Fitting a nanobody to a GNAT family N-acetyltransferase

The surface this nanobody covers is a patch of beta strands, bordered by loops and a little helix, on a GNAT family N-acetyltransferase from Actinomycetes. Nonpolar side chains lie there alongside polar and charged ones. All structures and effects on binding described here come from a structure prediction model, and none from a laboratory measurement.

The target sequence is: MAVEIVDVPEARRFEARLTGEGGEDGEDGEGGEGAGEKPRVAGYAEYLRTPELIVFVHTEVDPDREGQGIGSSLARVSLDAAREAGLRVLATCPFYAGWIGRHPEYADLLYQSRSRVTD

The starting nanobody is: EVQLLESGGGLVQPGGSLRLSCAASGFTLSDHNMSWVRQAPGKGPEWVSGIIAGSDNSYYARSVEGRFTISRDNSKNTLYLQMNSLRAEDTAVYYCAKPSEGSSDLGDPSGLHRGQGTLVTVSS

Predicted complex (target, then binder):
Amino acid sequence: MAVEIVDVPEARRFEARLTGEGGEDGEDGEGGEGAGEKPRVAGYAEYLRTPELIVFVHTEVDPDREGQGIGSSLARVSLDAAREAGLRVLATCPFYAGWIGRHPEYADLLYQSRSRVTD
Amino acid sequence: EVQLLESGGGLVQPGGSLRLSCAASGFTLSDHNMSWVRQAPGKGPEWVSGIIAGSDNSYYARSVEGRFTISRDNSKNTLYLQMNSLRAEDTAVYYCAKPSEGSSDLGDPSGLHRGQGTLVTVSS
Repeated sequence: MAVEIVDVPEARRFEARLTGEGGEDGEDGEGGEGAGEKPRVAGYAEYLRTPELIVFVHTEVDPDREGQGIGSSLARVSLDAAREAGLRVLATCPFYAGWIGRHPEYADLLYQSRSRVTD
Repeated sequence: EVQLLESGGGLVQPGGSLRLSCAASGFTLSDHNMSWVRQAPGKGPEWVSGIIAGSDNSYYARSVEGRFTISRDNSKNTLYLQMNSLRAEDTAVYYCAKPSEGSSDLGDPSGLHRGQGTLVTVSS
């Protein structure tokens, strides 16, 4: 089973897509007509994008796929893409915030808010 | 019907301050990722600031960081932009903006619901 991370701007997220796995779940129950349909999405990272920064707001990984590095793949690919695009990163999503804390090579991307926002 | 009404613009000297308001109707403002964009004469639209739905997390363009503050008052369904230390290059029509469904690029005005704007002129 291979995992491919794909930016899907029309859905405002990076998707972790499983390739080479048709699986029983490839035939979603409702409708059931999608033979040879899209790869299964095992996780995603939702974002908002501006010309200067990208805001990661929510991350979800299929519970059945935890421990397979899907979240780390989402983070690594999306943060590499942000660096290549010259974007700063705001991580309001707890997964991204914690992940970046454990991977200091990405800390230079972090946006520092100067608003007086109280949580 | 979704409506956004910006106000608070005017003529101000460099170094001065203004507070812009955006009264929203037809939707609950705090349920949406709201932003301010501006358009200077003869230039394309420029994203200025954003605030995340359901939270007080805010973020800013480099050109306004440290000088501008976005906020909202949910009881009045109103978005604000506090602008301090204004410069001549801040002269623009300012728009309150709500992303259209399916839009991911807050810097692209074609994907934004916005009001008529309010003019800010910074001149000595």

Residues are numbered sequentially along each chain, not by an antibody scheme. At the start, all three of the binder's variable loops touch the target. N33 in CDR1 rests on target L48, Y59 in CDR2 lies among target L53, V55, L90 and Y111, and S104 and L106 in CDR3 form backbone hydrogen bonds with target R49. From the framework, W47 leans on target T50 and E65 forms a salt bridge with target R88. Each candidate is made from the current lead, the best design so far, and compared with it.

What happens with D56M, which replaces an acidic CDR2 residue with methionine? Predicted affinity stays about the same, and the mutation is not kept. The aspartate touches target V117, whereas the methionine finds no steady partner. Elsewhere, binder S58 loses a backbone hydrogen bond to target S113 and binder S103 gains one to target R12. These changes may offset each other, or may simply matter little.

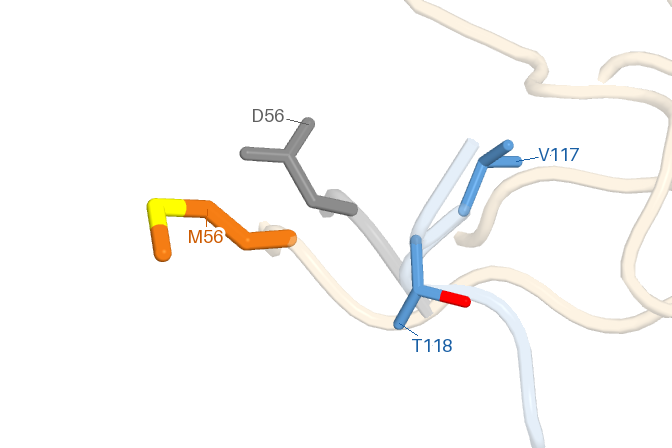
D56M is shown with the old side chain in gray, the new one in orange, and target V117 and T118 in blue. These views use one predicted model apiece and draw its polar contacts as dashes; a bond that most other predictions lack is treated as absent in the text.

How does S104Y, a change from serine to tyrosine in CDR3, compare? It scores below the current lead. The serine lies against target R12 and hydrogen bonds to the backbones of target P9 and R49. With tyrosine, the model cannot place the binder confidently, so crowding by the large ring is a plausible but unconfirmed cause.

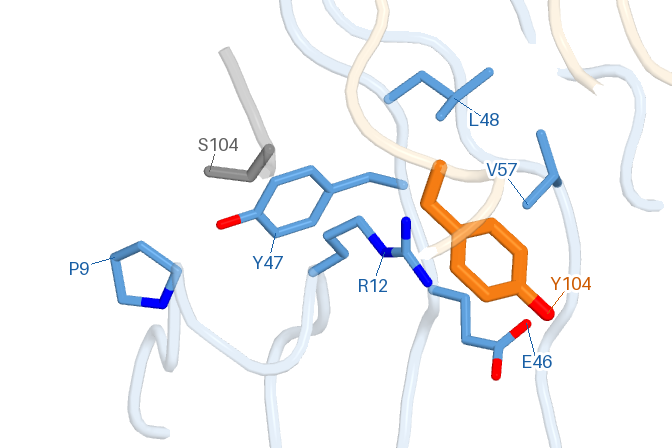
S104Y is laid onto the earlier design's pose near target P9, R12, Y47 and L48.

What does shortening a CDR3 leucine through L106V do? Predicted affinity falls. Besides pairing with the backbone of target R49, the leucine presses against target T50. The valine variant has no reliable pose, but its shorter side chain, branched close to the backbone, probably reaches T50 less well.

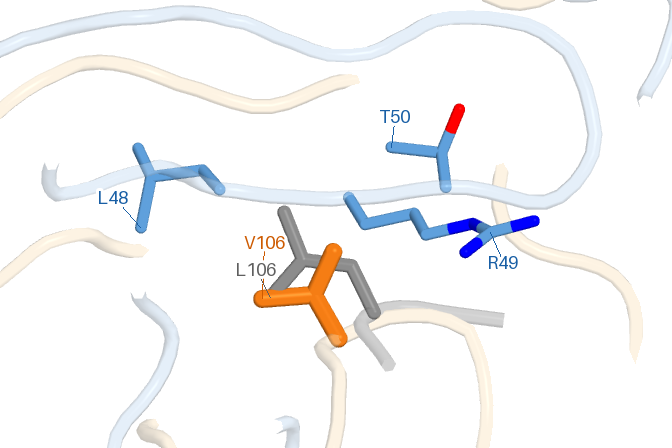
L106V is shown beside target L48, R49 and T50.

What follows from Y59R, which puts arginine in CDR2? The predicted effect is strongly negative. The tyrosine sits in the largely nonpolar cluster of target L53, V55, L90 and Y111, and with arginine the binder's placement becomes uncertain. A flexible, charged side chain is likely a poor substitute for a ring here, since burying a charge means stripping away its water.

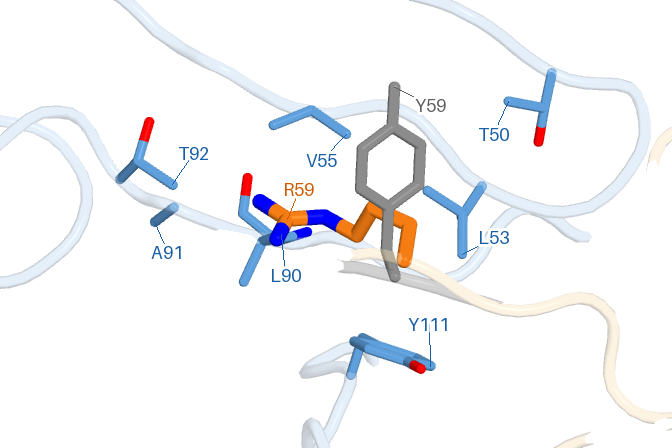
Y59R is laid onto the earlier design's pose among target L53, V55, L90 and Y111.

How does D56F/L106Q fare, with phenylalanine in CDR2 and glutamine in CDR3? This candidate is expected to be a much weaker binder. The original residues touch target V117 and T50 respectively, and no trustworthy pose shows what their replacements do. Neither mutation is isolated, although the earlier single changes make position 106 the likelier cause.

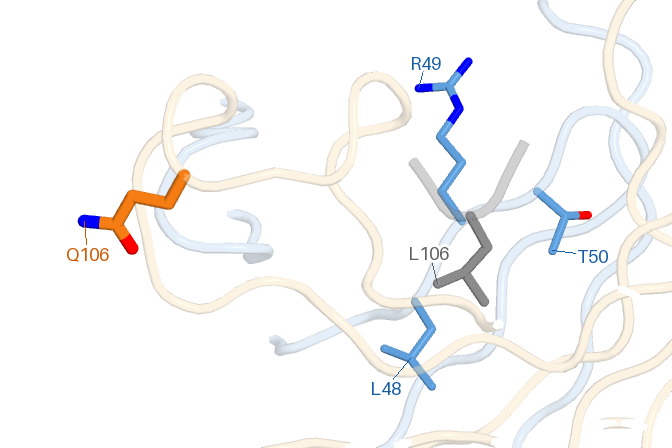
L106Q is laid onto the earlier design's pose beside target L48, R49 and T50.

And what of L106A, which leaves a methyl group at that CDR3 position? Predicted affinity decreases sharply, and the model settles on no clear arrangement. Alanine could in principle make the same backbone bond to target R49, so the loss points to the leucine side chain and its contact with target T50. Trimming it this far costs more than trimming it to valine.

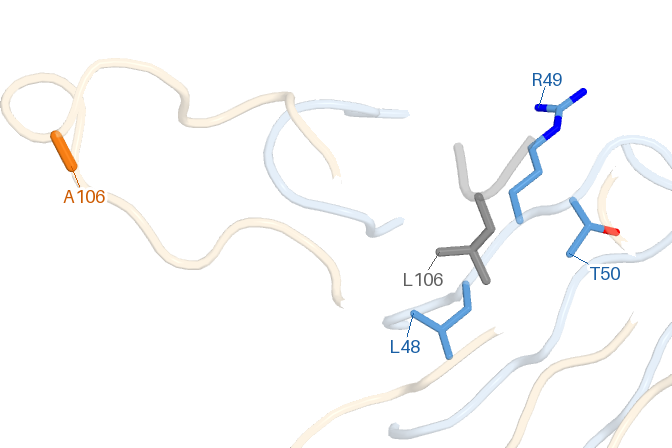
L106A is overlaid on the earlier design's pose with target L48, R49 and T50.

What comes of changing a serine in each of CDR2 and CDR3, as S58T/S103A? The predicted effect is about neutral, so the starting design remains the current lead. Threonine retains a hydroxyl and, like serine, hydrogen bonds with target S113 and S115, adding a further bond to S113. Binder residue 103 only grazes target R12 in either form. An extra hydrogen bond need not improve a prediction.

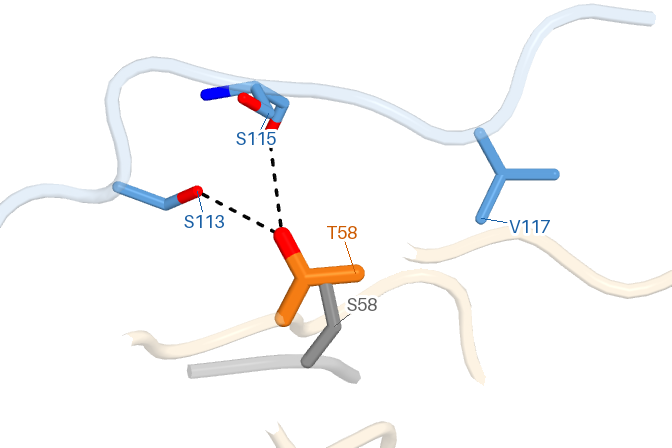
S58T is shown with target S113, S115 and V117.

Where does N33V, a nonpolar substitution in CDR1, rank? It scores far below the current lead. The asparagine rests on target L48, and although valine might seem a natural partner for leucine, the variant cannot be placed with confidence. Shape or polar character may matter more here than hydrophobicity alone.

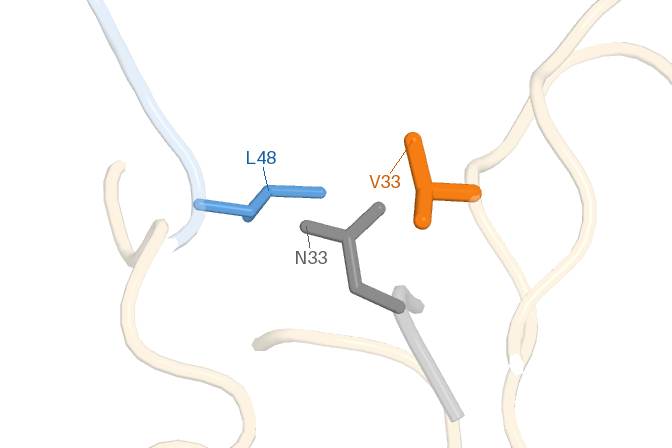
N33V is shown next to target L48.

What is the result of S30R/I52T, which puts arginine in CDR1 and threonine in CDR2? Predicted affinity rises, and this candidate becomes the current lead. Binder residue 30 has no steady target contact before or after. At 52, isoleucine brushes target L48 and V55, while threonine brushes V55 and T92. The pose shifts, and the binder loses D56's contact with target V117 and S58's backbone bond to target S113. The smaller threonine may let the binder settle differently, but the contacts do not explain the gain, and neither mutation can be credited alone.

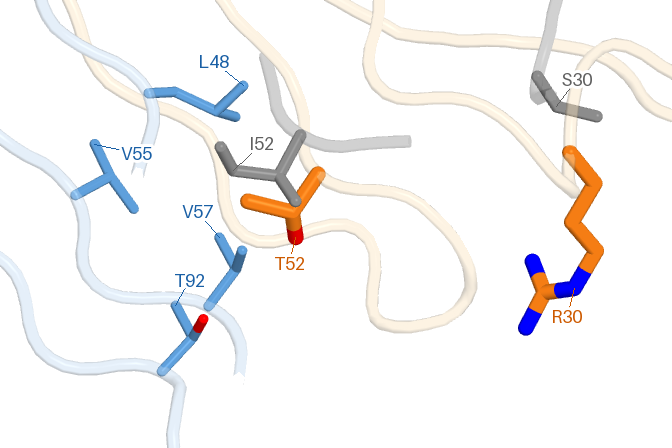
S30R/I52T is shown with target L48, V55, V57 and T92.

How does this lead respond to P99R in CDR3? Predicted affinity falls steeply. The proline makes only glancing contact with target R12, and the arginine variant yields no dependable pose. Proline may hold the loop in a useful shape, or a new positive charge may be repelled by R12.

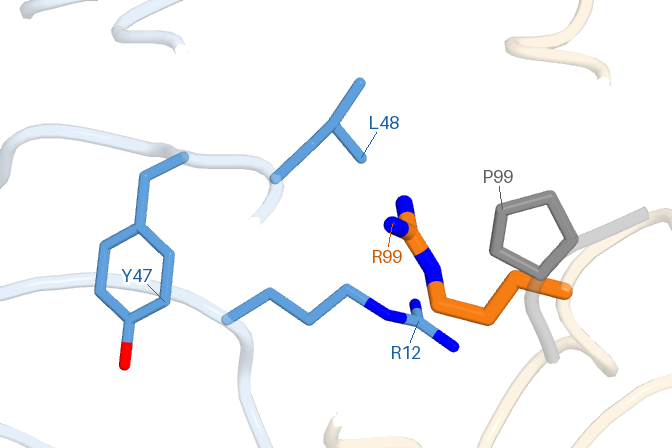
P99R is laid onto the earlier design's pose near target R12, Y47 and L48.

What does H32N, histidine to asparagine in CDR1, do? The predicted effect is positive, and H32N is carried forward with S30R/I52T. Neither side chain has a steady contact with the target, so the contacts offer no explanation. An indirect effect on the shape of CDR1 is possible.

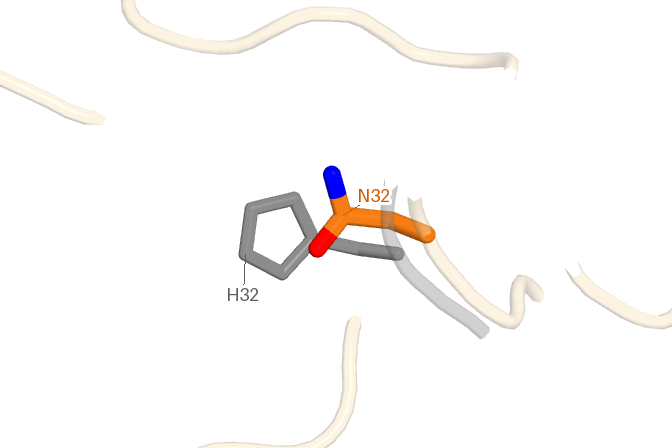
H32N is shown with no target residue close enough to be drawn.

What about the opposite exchange next door, N33H? This candidate is expected to be a stronger binder and takes over as the current lead. Histidine keeps the asparagine's contact with target L48 and also reaches target V57. Its flat ring probably covers more of the strand surface while retaining polar groups, a combination that valine lacks.

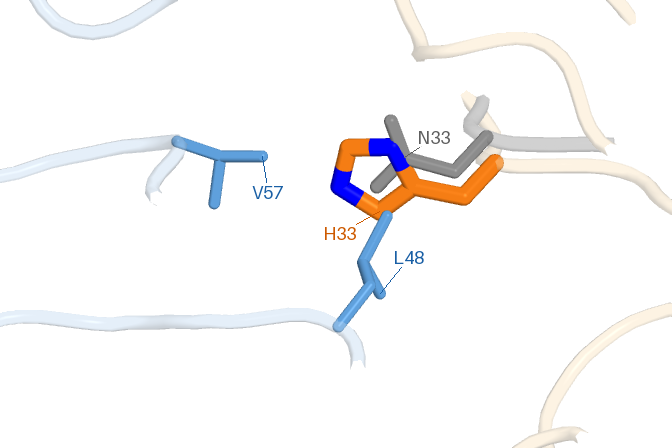
N33H is shown with target L48 and V57.

How does histidine do in CDR2, as Y59H? Predicted affinity decreases greatly. The tyrosine still lies against target L53, V55, L90 and Y111 in the current lead, while the histidine variant has no convincing placement. Together with Y59R, this suggests that the cluster favors a larger, more hydrophobic ring than histidine provides.

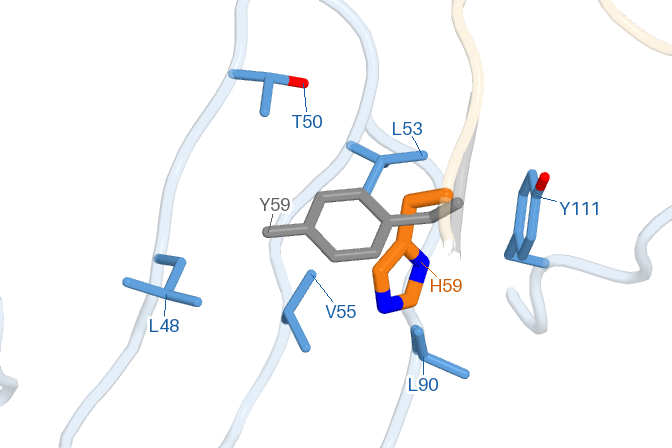
Y59H is overlaid on the earlier design's pose among target L53, V55, L90 and Y111.

What happens with H33D/S100N, which brings aspartate into CDR1 and asparagine into CDR3? The pair scores far below the current lead. Beforehand, binder H33 covers target L48 and V57, and binder S100 makes a backbone hydrogen bond to target R12. Afterward the pose is uncertain. A negative charge against nonpolar side chains is a reasonable suspect, but its effect cannot be separated from that of S100N.

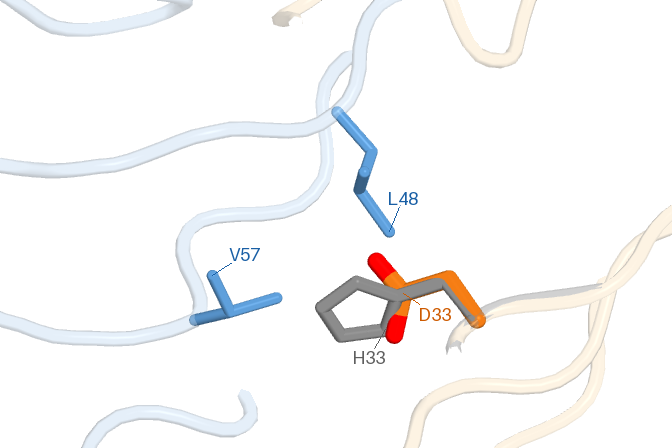
H33D is laid onto the earlier design's pose beside target L48 and V57.

What does a larger CDR3 side chain do in L106W? Predicted affinity falls. Tryptophan preserves both the backbone pairing with target R49 and the contact with target T50, but binder S100 and S103 lose their backbone hydrogen bonds to target R12. The added bulk seems to be accommodated at the expense of the rest of the loop.

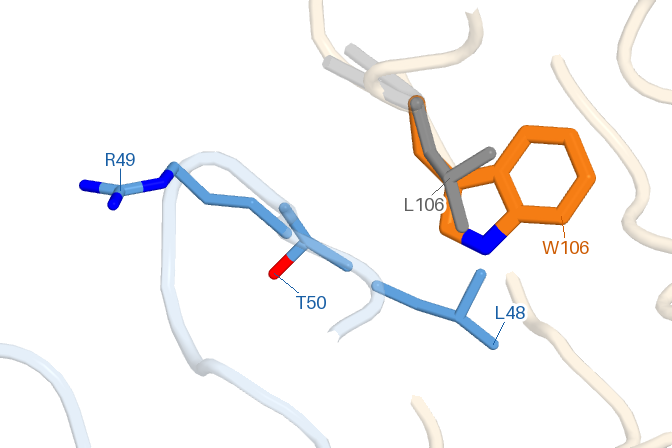
L106W is shown beside target L48, R49 and T50.

How does lysine compare at the same position, in L106K? The predicted effect is strongly negative. No reliable pose shows whether the leucine's contacts with target R49 and T50 survive. Lysine has length but is unbranched and charged, and the milder losses with valine and tryptophan suggest that this spot favors nonpolar bulk, ideally of leucine's size.

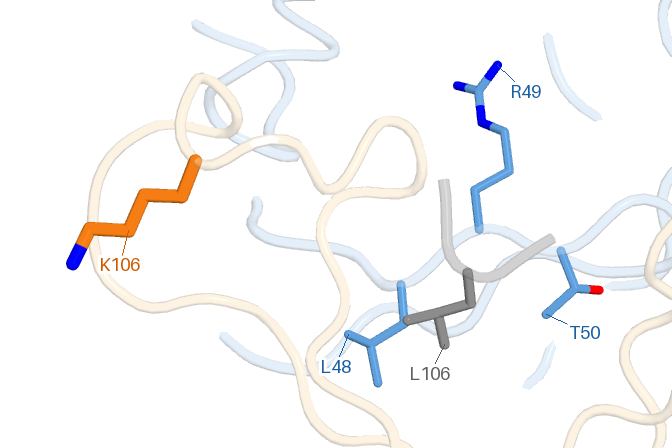
L106K is overlaid on the earlier design's pose with target L48, R49 and T50.

What follows when S104A removes a hydroxyl from CDR3? Predicted affinity is essentially unchanged, and the current lead stays. In this lead the serine simply rests against target P9, and alanine does the same. The hydroxyl appears dispensable here, and the earlier tyrosine result suggests that small size matters more.

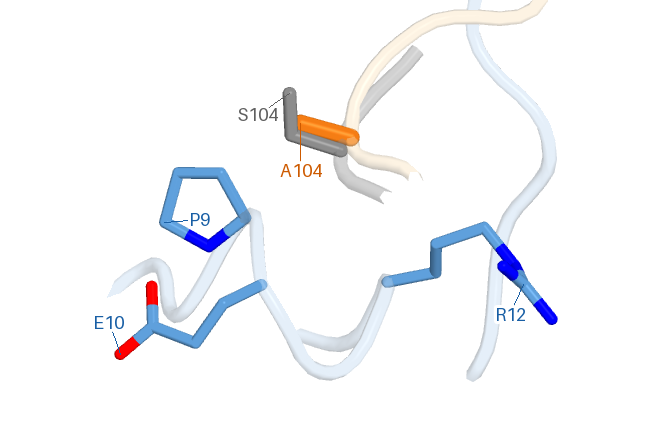
S104A is shown with target P9, E10 and R12.

The best design overall carries S30R/H32N/N33H/I52T. It is expected to be a much stronger binder than the start, and its interface is predicted with moderate confidence.

Its sequence is: EVQLLESGGGLVQPGGSLRLSCAASGFTLRDNHMSWVRQAPGKGPEWVSGITAGSDNSYYARSVEGRFTISRDNSKNTLYLQMNSLRAEDTAVYYCAKPSEGSSDLGDPSGLHRGQGTLVTVSS

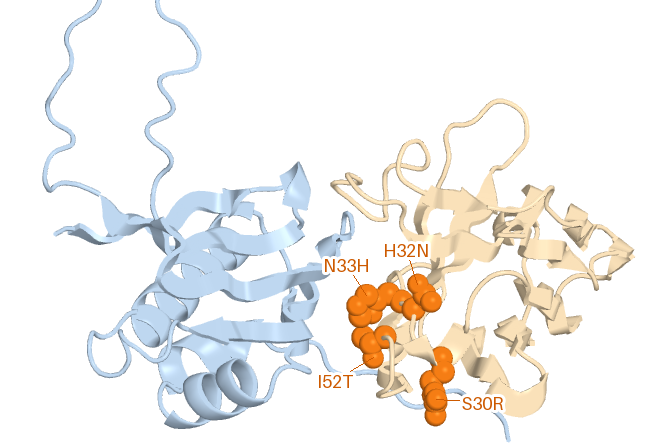
The whole final complex is shown with the target in pale blue, the binder in pale orange, and the side chains that differ from the start as orange spheres.

The predictions favor a binder that covers this target's strands with well-matched side chains: tyrosine at 59 against target L53, V55, L90 and Y111, histidine at 33 against target L48 and V57, and leucine at 106 against target T50. In CDR3 they also favor proline at 99, a small residue at 104, and backbone hydrogen bonds to target R12 and R49. Asparagine at 32 and the pairing of R30 with T52 are preferred too, though they make little direct contact. The binder's framework residues W47, Y60, R62 and E65 extend the interface, but no candidate tests them.

Binder positions 56, 58 and 103 appear to allow some change. What the predictions disfavor is arginine or histidine at 59, valine and possibly aspartate at 33, arginine at 99, a bulky ring at 104, and a smaller, much larger or charged side chain at 106.